Designing a minibinder against a DUSAM domain-containing protein

The surface covered by the binder is a mostly helical face of a DUSAM domain-containing protein from Corallococcus sicarius. It brings together an acidic stretch near the target's N-terminus, an arginine-rich middle section and a partly hydrophobic segment near the C-terminus. The binder, 71 residues long, lays two helices against it. Nothing here rests on a binding measurement; every structure and every effect is a prediction.

Target sequence: MAEDVDWEEVRRLAARVEAGEALTLTSDVRELLLRAARQVAIPDADALVAVNDVATATTLLREARARIREGSIRLSRTRLRADDLARNGDVAGARKLLEDLLAVEEIPLYRELAEIELEGLD

Starting binder: RRRRRRRRRRRRIRRFAKLIFLLIDFIPDILDDGDDGLDPEEVAKFIANIIKLILKFIKRFIKEVEEEKRR

Predicted starting complex, target first:
């Protein structure tokens, strides 16, 4: 089974919590949080501990949501700068920006999107 | 051999569809962050760039679906 990206569910759950709803720690929610944590490069050991208690599971949810949000902005900024360079004829500079992102990006989905962008420069 | 190629194509189709929906979810994140250090022009550029990527994946999705069909 390919890795499922459940980030819409993570966003919706986080929004309910930010609106004041207490997190209900069902087995489905625990599994969602463990998947999300892996997908945003939170260590499994930390996530496994966090999902045993509502307070720490809520912190885990917020951390996963923050990493998703911060990563989307990071990728978008890199893509804008790379697009500007490529439009001005500096394809090598555009490639380097995307390669520099890949050198530090740990989140697999954002790595995949950056790799797809690099393929488009060829 | 053809059955294996069709399975890989269907995985790519499903992957592209998931990526499209995920990118649509980035738009609220960009709008919410725009007030914290991005001027309206920068926010508009981020949104336009995400839409461009969505359109790129939509084009790839349509191309893969058409190739999946027999002619």
């Amino acid at each position: 089974m390919a890795e499922d990206v459940d980030w819409e569910e993570v966003r919706r759950l986080a929004a309910r919590v930010e609106a004041g709803e207490a997190l209900t720690l069902t087995s489905d929610v625990r599994e969602l949080l463990l998947r999300a944590a892996r997908q945003v490069a939170i260590p499994d050991a930390d996530a496994l501990v966090a999902v045993n208690d509502v307070a720490t599971a809520t912190t885990l949810l917020r951390e996963a949501r923050a990493r998703i949000r911060e990563g989307s902005i990071r990728l978008s900024r890199t893509r804008l700068r790379a697009d500007d360079l490529a439009r001005n004829g500096d394809v090598a500079g555009a490639r380097k920006l995307l390669e520099d992102l890949l050198a530090v990006e740990e989140i697999p989905l954002y790595r995949e999107l950056a790799e797809i962008e690099l393929e488009g420069l060829d | 051999r053809r059955r294996r190629r069709r399975r890989r194509r269907r995985r790519r189709i499903r992957r592209f569809a998931k990526l499209i929906f995920l990118l649509i979810d980035f738009i609220p994140d960009i709008l919410d962050d725009g007030d914290d250090g991005l001027d309206p022009e920068e926010v508009a550029k981020f949104i336009a760039n995400i839409i461009k990527l969505i359109l790129k994946f939509i084009k790839r999705f349509i191309k893969e679906v058409e190739e999946e069909k027999r002619r």

Each trial makes one substitution in the reference, meaning the best design so far, and is compared with it. The starting binder is the first reference.

Trial 1. What does P28K, in the binder's first helix, do to the design? Result: computed binding goes up. Pro28 has no stable contact with the target, whereas Lys28 forms a salt bridge with the target's Glu8. Binder Asp29 also gains contacts with target Arg11, Arg69 and Ser72, while binder Asp33 loses its salt bridge to Arg69. The new charge pair probably helps, as may removing a proline from a helix. P28K enters the reference.

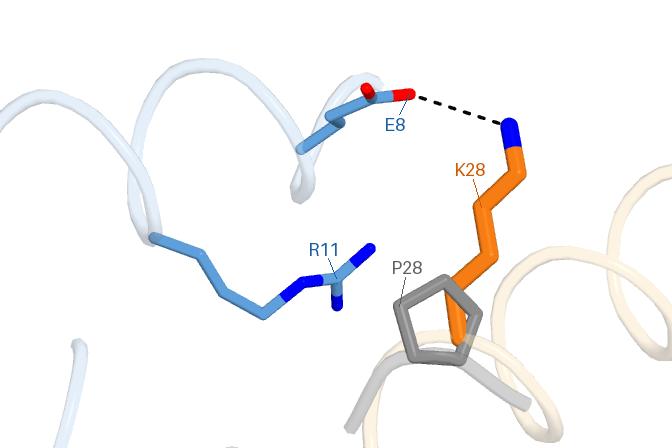
P28K near target Glu8 and Arg11, with the old binder laid onto the new pose, the old side chain gray, the new one orange and target residues blue. Dashes in these pictures mark polar contacts in a single prediction; some don't hold up in repeat predictions, and the text doesn't count them.

Trial 2. How does R15F, earlier in the same helix, compare? Result: it comes out behind in the prediction. Arg15 forms a salt bridge with the target's Glu112, which the uncharged Phe15 only grazes. Binder Leu19 also loses its packing against target Glu112 and Ile116. A ring seems a poor replacement for a positive charge beside this carboxylate, and Arg15 stays.

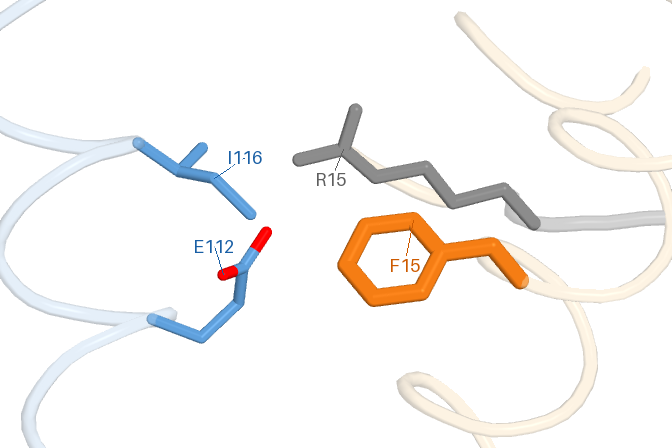
R15F with target Glu112 and Ile116.

Trial 3. What follows from F46W, a larger aromatic in the second helix? Result: the substitution is predicted to be severely damaging. Phe46 rests against the target's Ser76, Arg77 and Leu80. With Trp46, the binder can no longer be placed reliably, so there are no new contacts to read. The double ring may be too bulky to lie against this target helix.

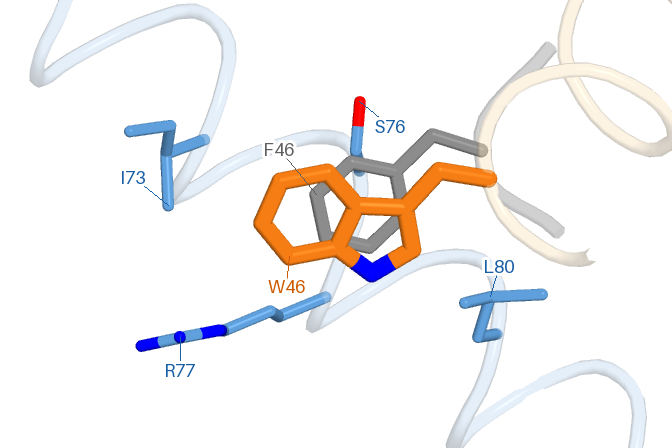
F46W with target Ile73, Ser76, Arg77 and Leu80.

Trial 4. How does F57W, the same exchange farther along that helix, fare? Result: computed binding goes down. Phe57 and Trp57 both pack against the target's Ile116, so the larger ring finds no new partner. Elsewhere, binder Asn49 loses its hydrogen bond to target Asp83. The added bulk may nudge the second helix out of its preferred position, and Phe57 is kept.

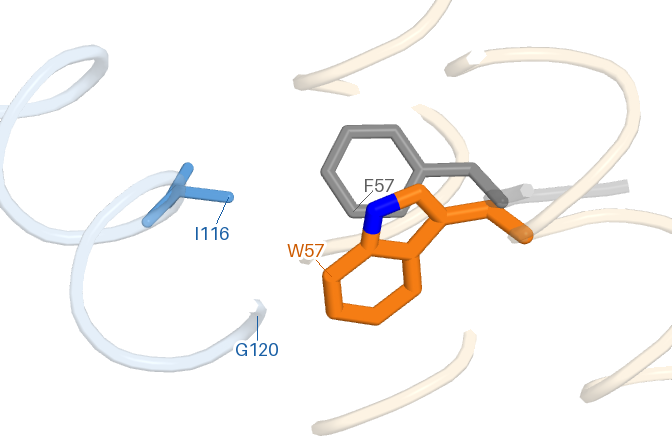
F57W with target Ile116 and Gly120, the old binder laid onto the new pose.

Trial 5. What is the effect of L53V, which shortens a side chain in the second helix? Result: it is computed to be unfavorable. Leu53 lies against the target's Arg79, while Val53 only brushes Arg79 and Glu117. The hydrogen bond from binder Asn49 to target Asp83 is lost here too. Leucine's extra reach probably lets it cover the hydrocarbon portion of the arginine side chain.

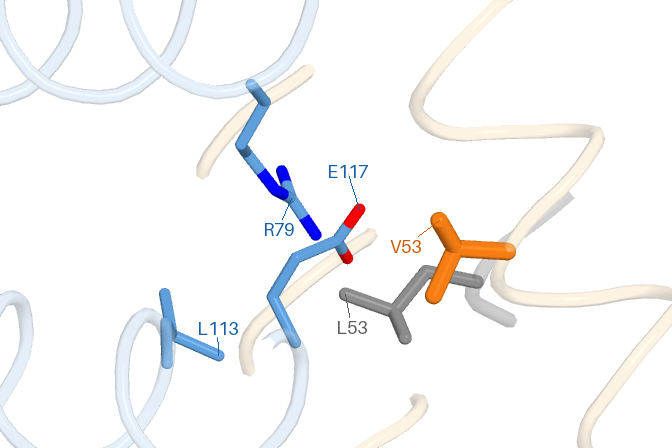
L53V with target Arg79, Leu113 and Glu117.

Trial 6. What happens with I50V, which removes one carbon from the second helix? Result: the design comes out far behind in the prediction. Ile50 makes only glancing contact with the target's Ser76 and Arg79, yet the Val50 design has no dependable placement on the target. Such light contacts do not explain so large an effect. Ile50 may support the binder's own fold, and it remains in place.

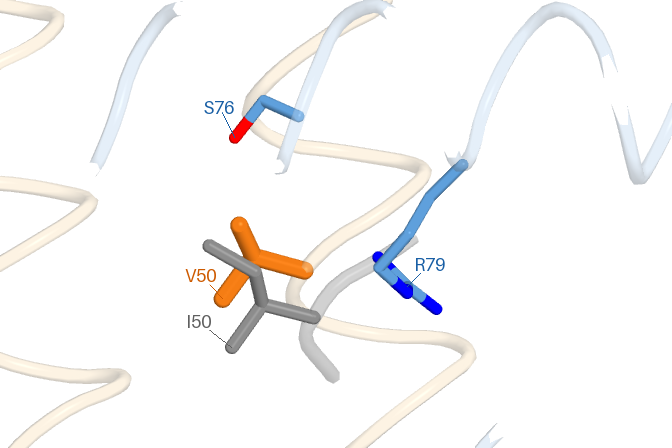
I50V with target Ser76 and Arg79.

Trial 7. How does the first helix respond to I30H? Result: the change is predicted to be damaging. Ile30 packs against the target's Ser72 and has a backbone hydrogen bond with Arg69. His30 keeps neither and leans on target Ile73 instead. Binder Asp29 and Asp32 also lose contacts with target Arg11 and Arg69, respectively. A flat ring seems to seat this part of the helix less well than a branched aliphatic group.

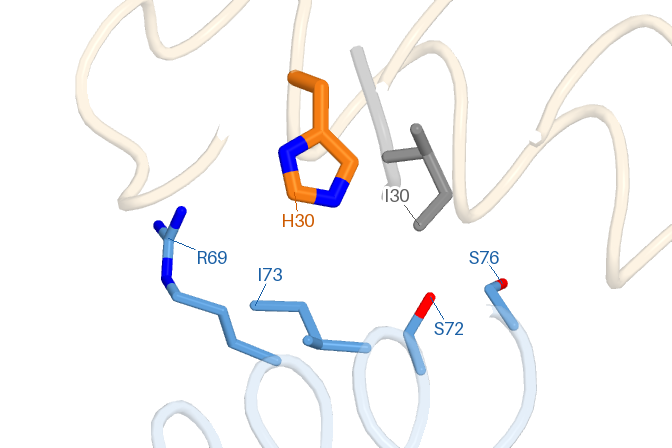
I30H with target Arg69, Ser72, Ile73 and Ser76.

Trial 8. What comes of K45R, which swaps one positive residue for another in the second helix? Result: computed binding goes down. Arg45 keeps the packing of Lys45 against the target's Leu80 and adds a salt bridge to Asp84. In the first helix, however, contacts are reshuffled, and binder Asp25 loses a salt bridge to target Arg11. The local contacts do not account for the decline; an extra salt bridge alone does not guarantee a better design.

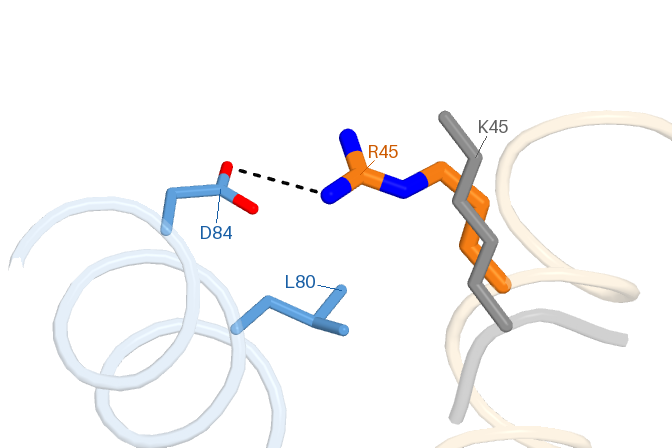
K45R with target Leu80 and Asp84.

Trial 9. What does E42A, early in the second helix, do? Result: it is computed to be highly unfavorable. Glu42 forms a salt bridge with the target's Arg77, which alanine cannot make, and the Ala42 design yields no trustworthy model of the complex. This suggests that the charge pair helps anchor the second helix on the target's arginine-rich section. Glu42 is retained.

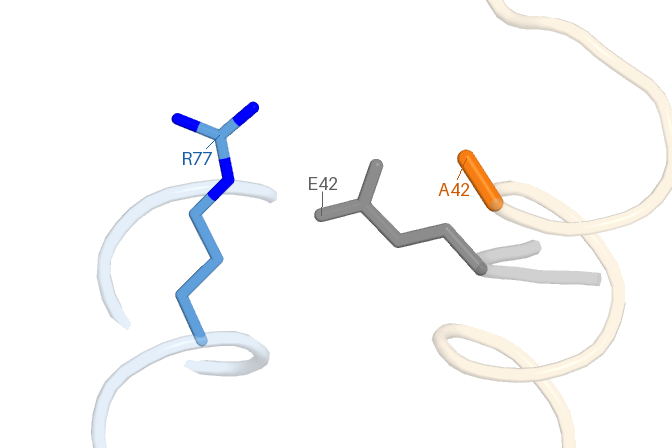
E42A with target Arg77.

Trial 10. How does D32R, a charge reversal late in the first helix, turn out? Result: it comes out behind in the prediction. Asp32 engages three target arginines, packing against Arg11, forming a salt bridge with Arg65 and making a backbone hydrogen bond with Arg69. Arg32 gives up all of this and puts a positive charge near Arg65. Attraction has probably turned into repulsion.

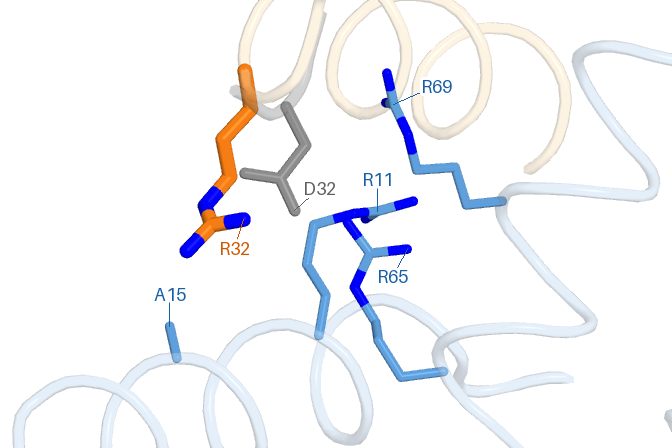
D32R with target Arg11, Ala15, Arg65 and Arg69.

Trial 11. What about F57S, a small polar residue in the second helix? Result: the substitution is predicted to be damaging. Ser57 hardly reaches the target's Ile116, which Phe57 covers. Binder Phe26 gains packing on target Leu113, and binder Leu53 on Leu113 and Ile116, but these apparently do not compensate. Together with F57W, this suggests that position 57 suits a hydrophobic group about the size of phenylalanine.

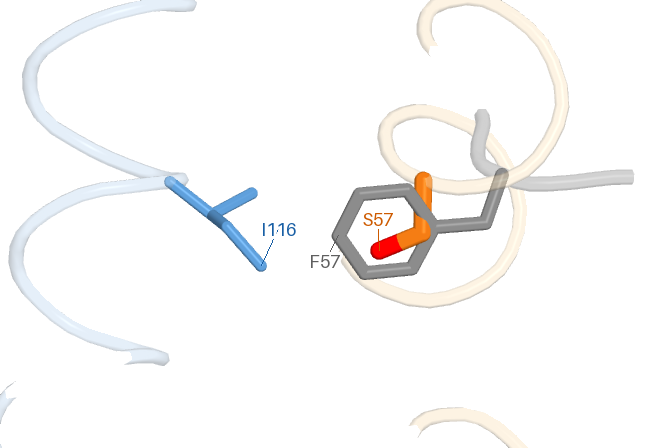
F57S with target Ile116.

Trial 12. How does I30Y, in the first helix, compare with the reference? Result: computed binding goes down. Tyr30 keeps no lasting contact with the target, surrendering those of Ile30 with Arg69 and Ser72. Binder Lys56 gains a salt bridge to target Glu117, but binder Arg15 loses its own to Glu112. As with histidine, a ring appears to fit this position less well than isoleucine.

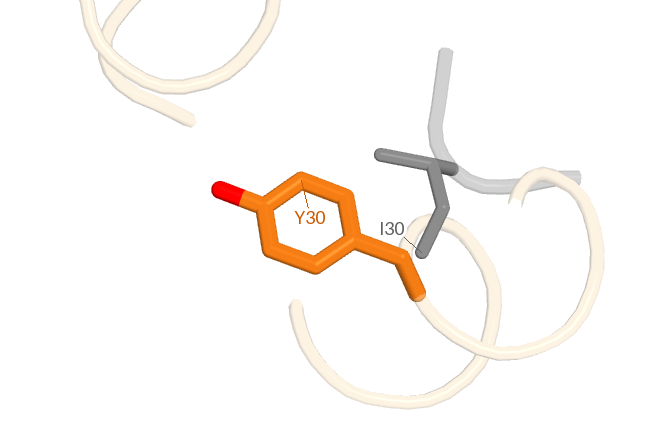
I30Y with the old binder laid onto the new pose and no target residue close enough to be drawn.

Trial 13. What happens when D25V removes a charge from the first helix? Result: the design comes out far ahead in the prediction. Asp25 has a salt bridge with the target's Arg11, whereas Val25 only skims target Val5 and Leu109. The binder shifts: its Lys18 replaces Arg15 as the partner of target Glu112, and its Leu22 packs against Glu112 and Ile116.

Valine's own contacts are too light to explain the gain. In the starting design, Asp25 sits near the target's negatively charged Glu8, so removing the charge may let the helix settle more comfortably. D25V joins P28K in the reference.

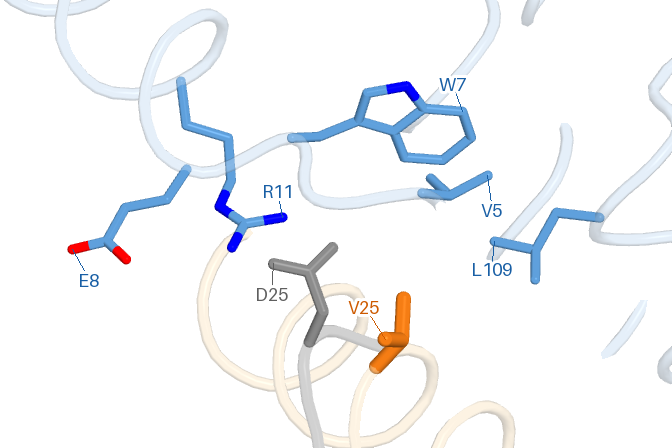
D25V with target Val5, Trp7, Glu8, Arg11 and Leu109.

Trial 14. What is the effect of L53R, which adds a charge to the second helix? Result: computed binding goes down sharply. In the current reference, Leu53 lightly touches the target's Arg79, Ile116, Glu117 and Gly120. Arg53 forms a salt bridge with Glu117 but also lies near the positive Arg79. The binder moves, and its Leu22 and Phe26 lose some packing. Repulsion may outweigh the new bridge; with L53V, this points to an uncharged side chain of leucine's length.

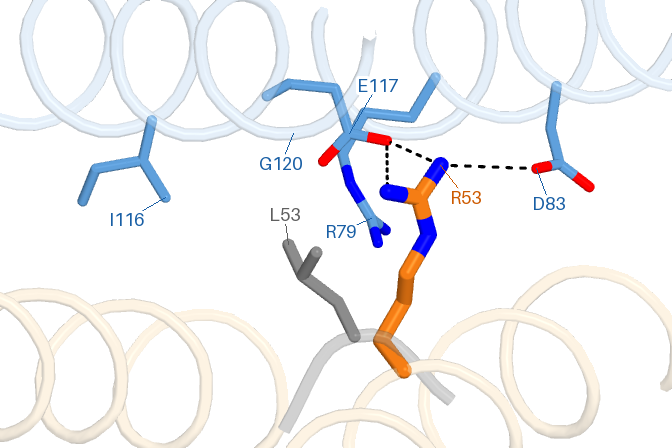
L53R with target Arg79, Asp83, Ile116, Glu117 and Gly120.

Trial 15. How does F46I, an aliphatic replacement in the second helix, fare? Result: it is predicted to be advantageous. Phe46 contacts the target's Ser76, Arg77 and Leu80, while Ile46 packs against Ile73 and Ser76. The binder repositions, so that its Arg15 again pairs with target Glu112 in place of Lys18, and its Lys18 and Phe21 rest on target Asp4. Given the tryptophan result, a compact hydrophobic group probably fits best here. F46I is added to the reference.

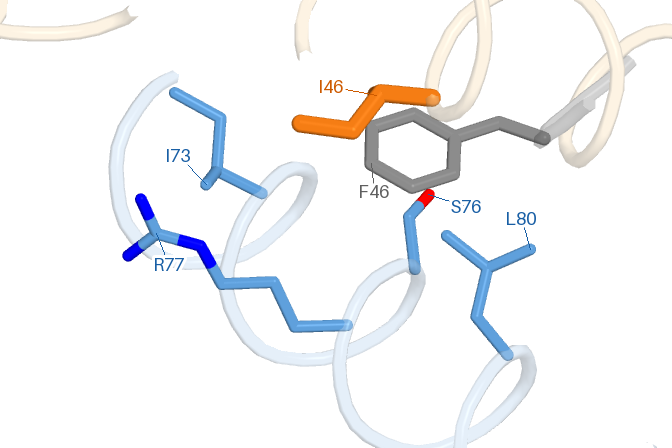
F46I with target Ile73, Ser76, Arg77 and Leu80.

Trial 16. What follows from D29E, which lengthens an acidic side chain in the first helix? Result: it is computed to be strongly unfavorable. Asp29 packs against the target's Arg11 and Arg69 and has both a salt bridge and a backbone hydrogen bond with Arg65. Glu29 forms salt bridges with Arg11 and Arg65 and touches target Trp7, but loses the Arg69 contact and the backbone bond. The binder slides, undoing its Arg15 pairing with target Glu112 and its packing on target Asp4. With charge unchanged, the extra length is the likely cause.

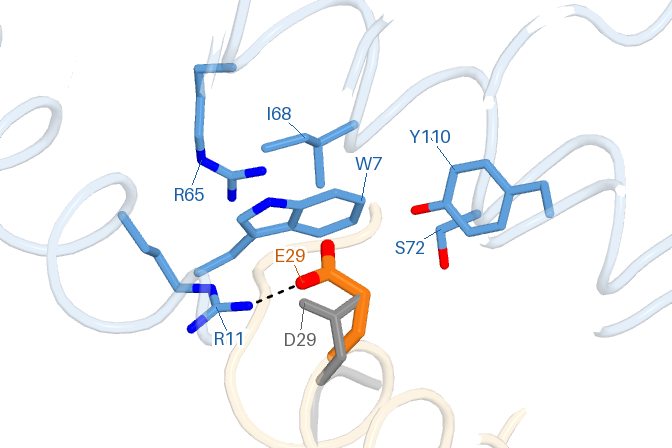
D29E with target Trp7, Arg11, Arg65, Ile68, Ser72 and Tyr110, the old binder laid onto the new pose.

Trial 17. What does F26L, in the first helix, do to the design? Result: it is predicted to be tolerated, with about the same computed binding. Phe26 nestles among the target's Trp7, Ile68, Ser72, Leu109 and Tyr110. Leu26 keeps Trp7, Ser72 and Tyr110, while binder Asp29 loses its packing on target Arg69. Hydrophobic filling seems to matter more here than aromaticity. With no clear gain, the reference keeps Phe26.

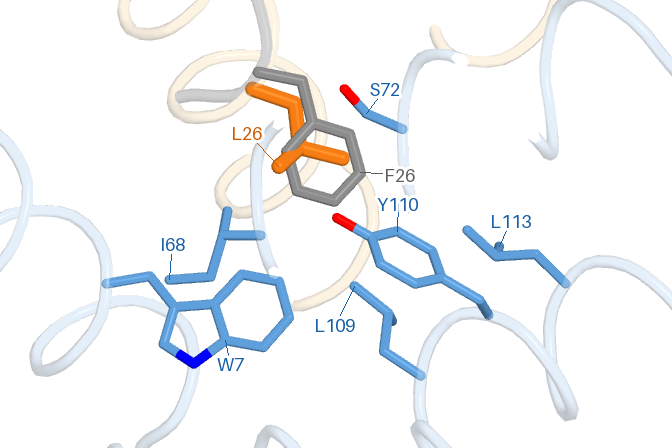
F26L with target Trp7, Ile68, Ser72, Leu109, Tyr110 and Leu113.

The best design overall carries P28K, D25V and F46I. It comes out far ahead of the starting binder in the prediction, and its interface is modelled with confidence.

Final binder: RRRRRRRRRRRRIRRFAKLIFLLIVFIKDILDDGDDGLDPEEVAKIIANIIKLILKFIKRFIKEVEEEKRR

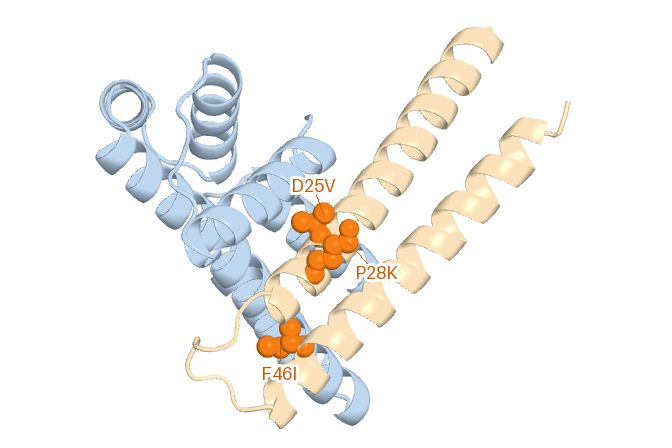
The whole final complex, with the target pale blue, the binder pale orange and the side chains that differ from the start as orange spheres.

What does this target want from a binder? On the first helix, the predictions favor a hydrophobic center. Phenylalanine or leucine at position 26 meets the target's Trp7 and Tyr110, and valine at 25, preferred over aspartate, ends up against Trp7 and Glu8. Binder Leu22 also covers Trp7, though it is untested, and position 30 favors isoleucine. Around this center, the favored charges complement the target: binder Arg15 faces Glu112, Lys28 faces Glu8, and Asp29 and Asp32 face the cluster of Arg11, Arg65 and Arg69.

On the second helix, the predictions favor Glu42 opposite target Arg77, a compact Ile46 on target Ile73 and Ser76, Leu53 along target Arg79, and Phe57 over target Leu113 and Ile116. Ile50 and Lys45 are worth keeping, although their contacts do not show why. Binder Asn49 and Lys52 add polar contacts with target Ser76, Arg79 and Asp83, but neither is varied here.

The predictions argue against tryptophan at 46 or 57, histidine or tyrosine at 30, shorter side chains at 50, 53 or 57, and a longer acid at 29. They also disfavor removing the charge at 15 or 42, or placing arginine at 32 or 53, beside the target's own arginines. Throughout, they favor a good overall fit above any single added salt bridge.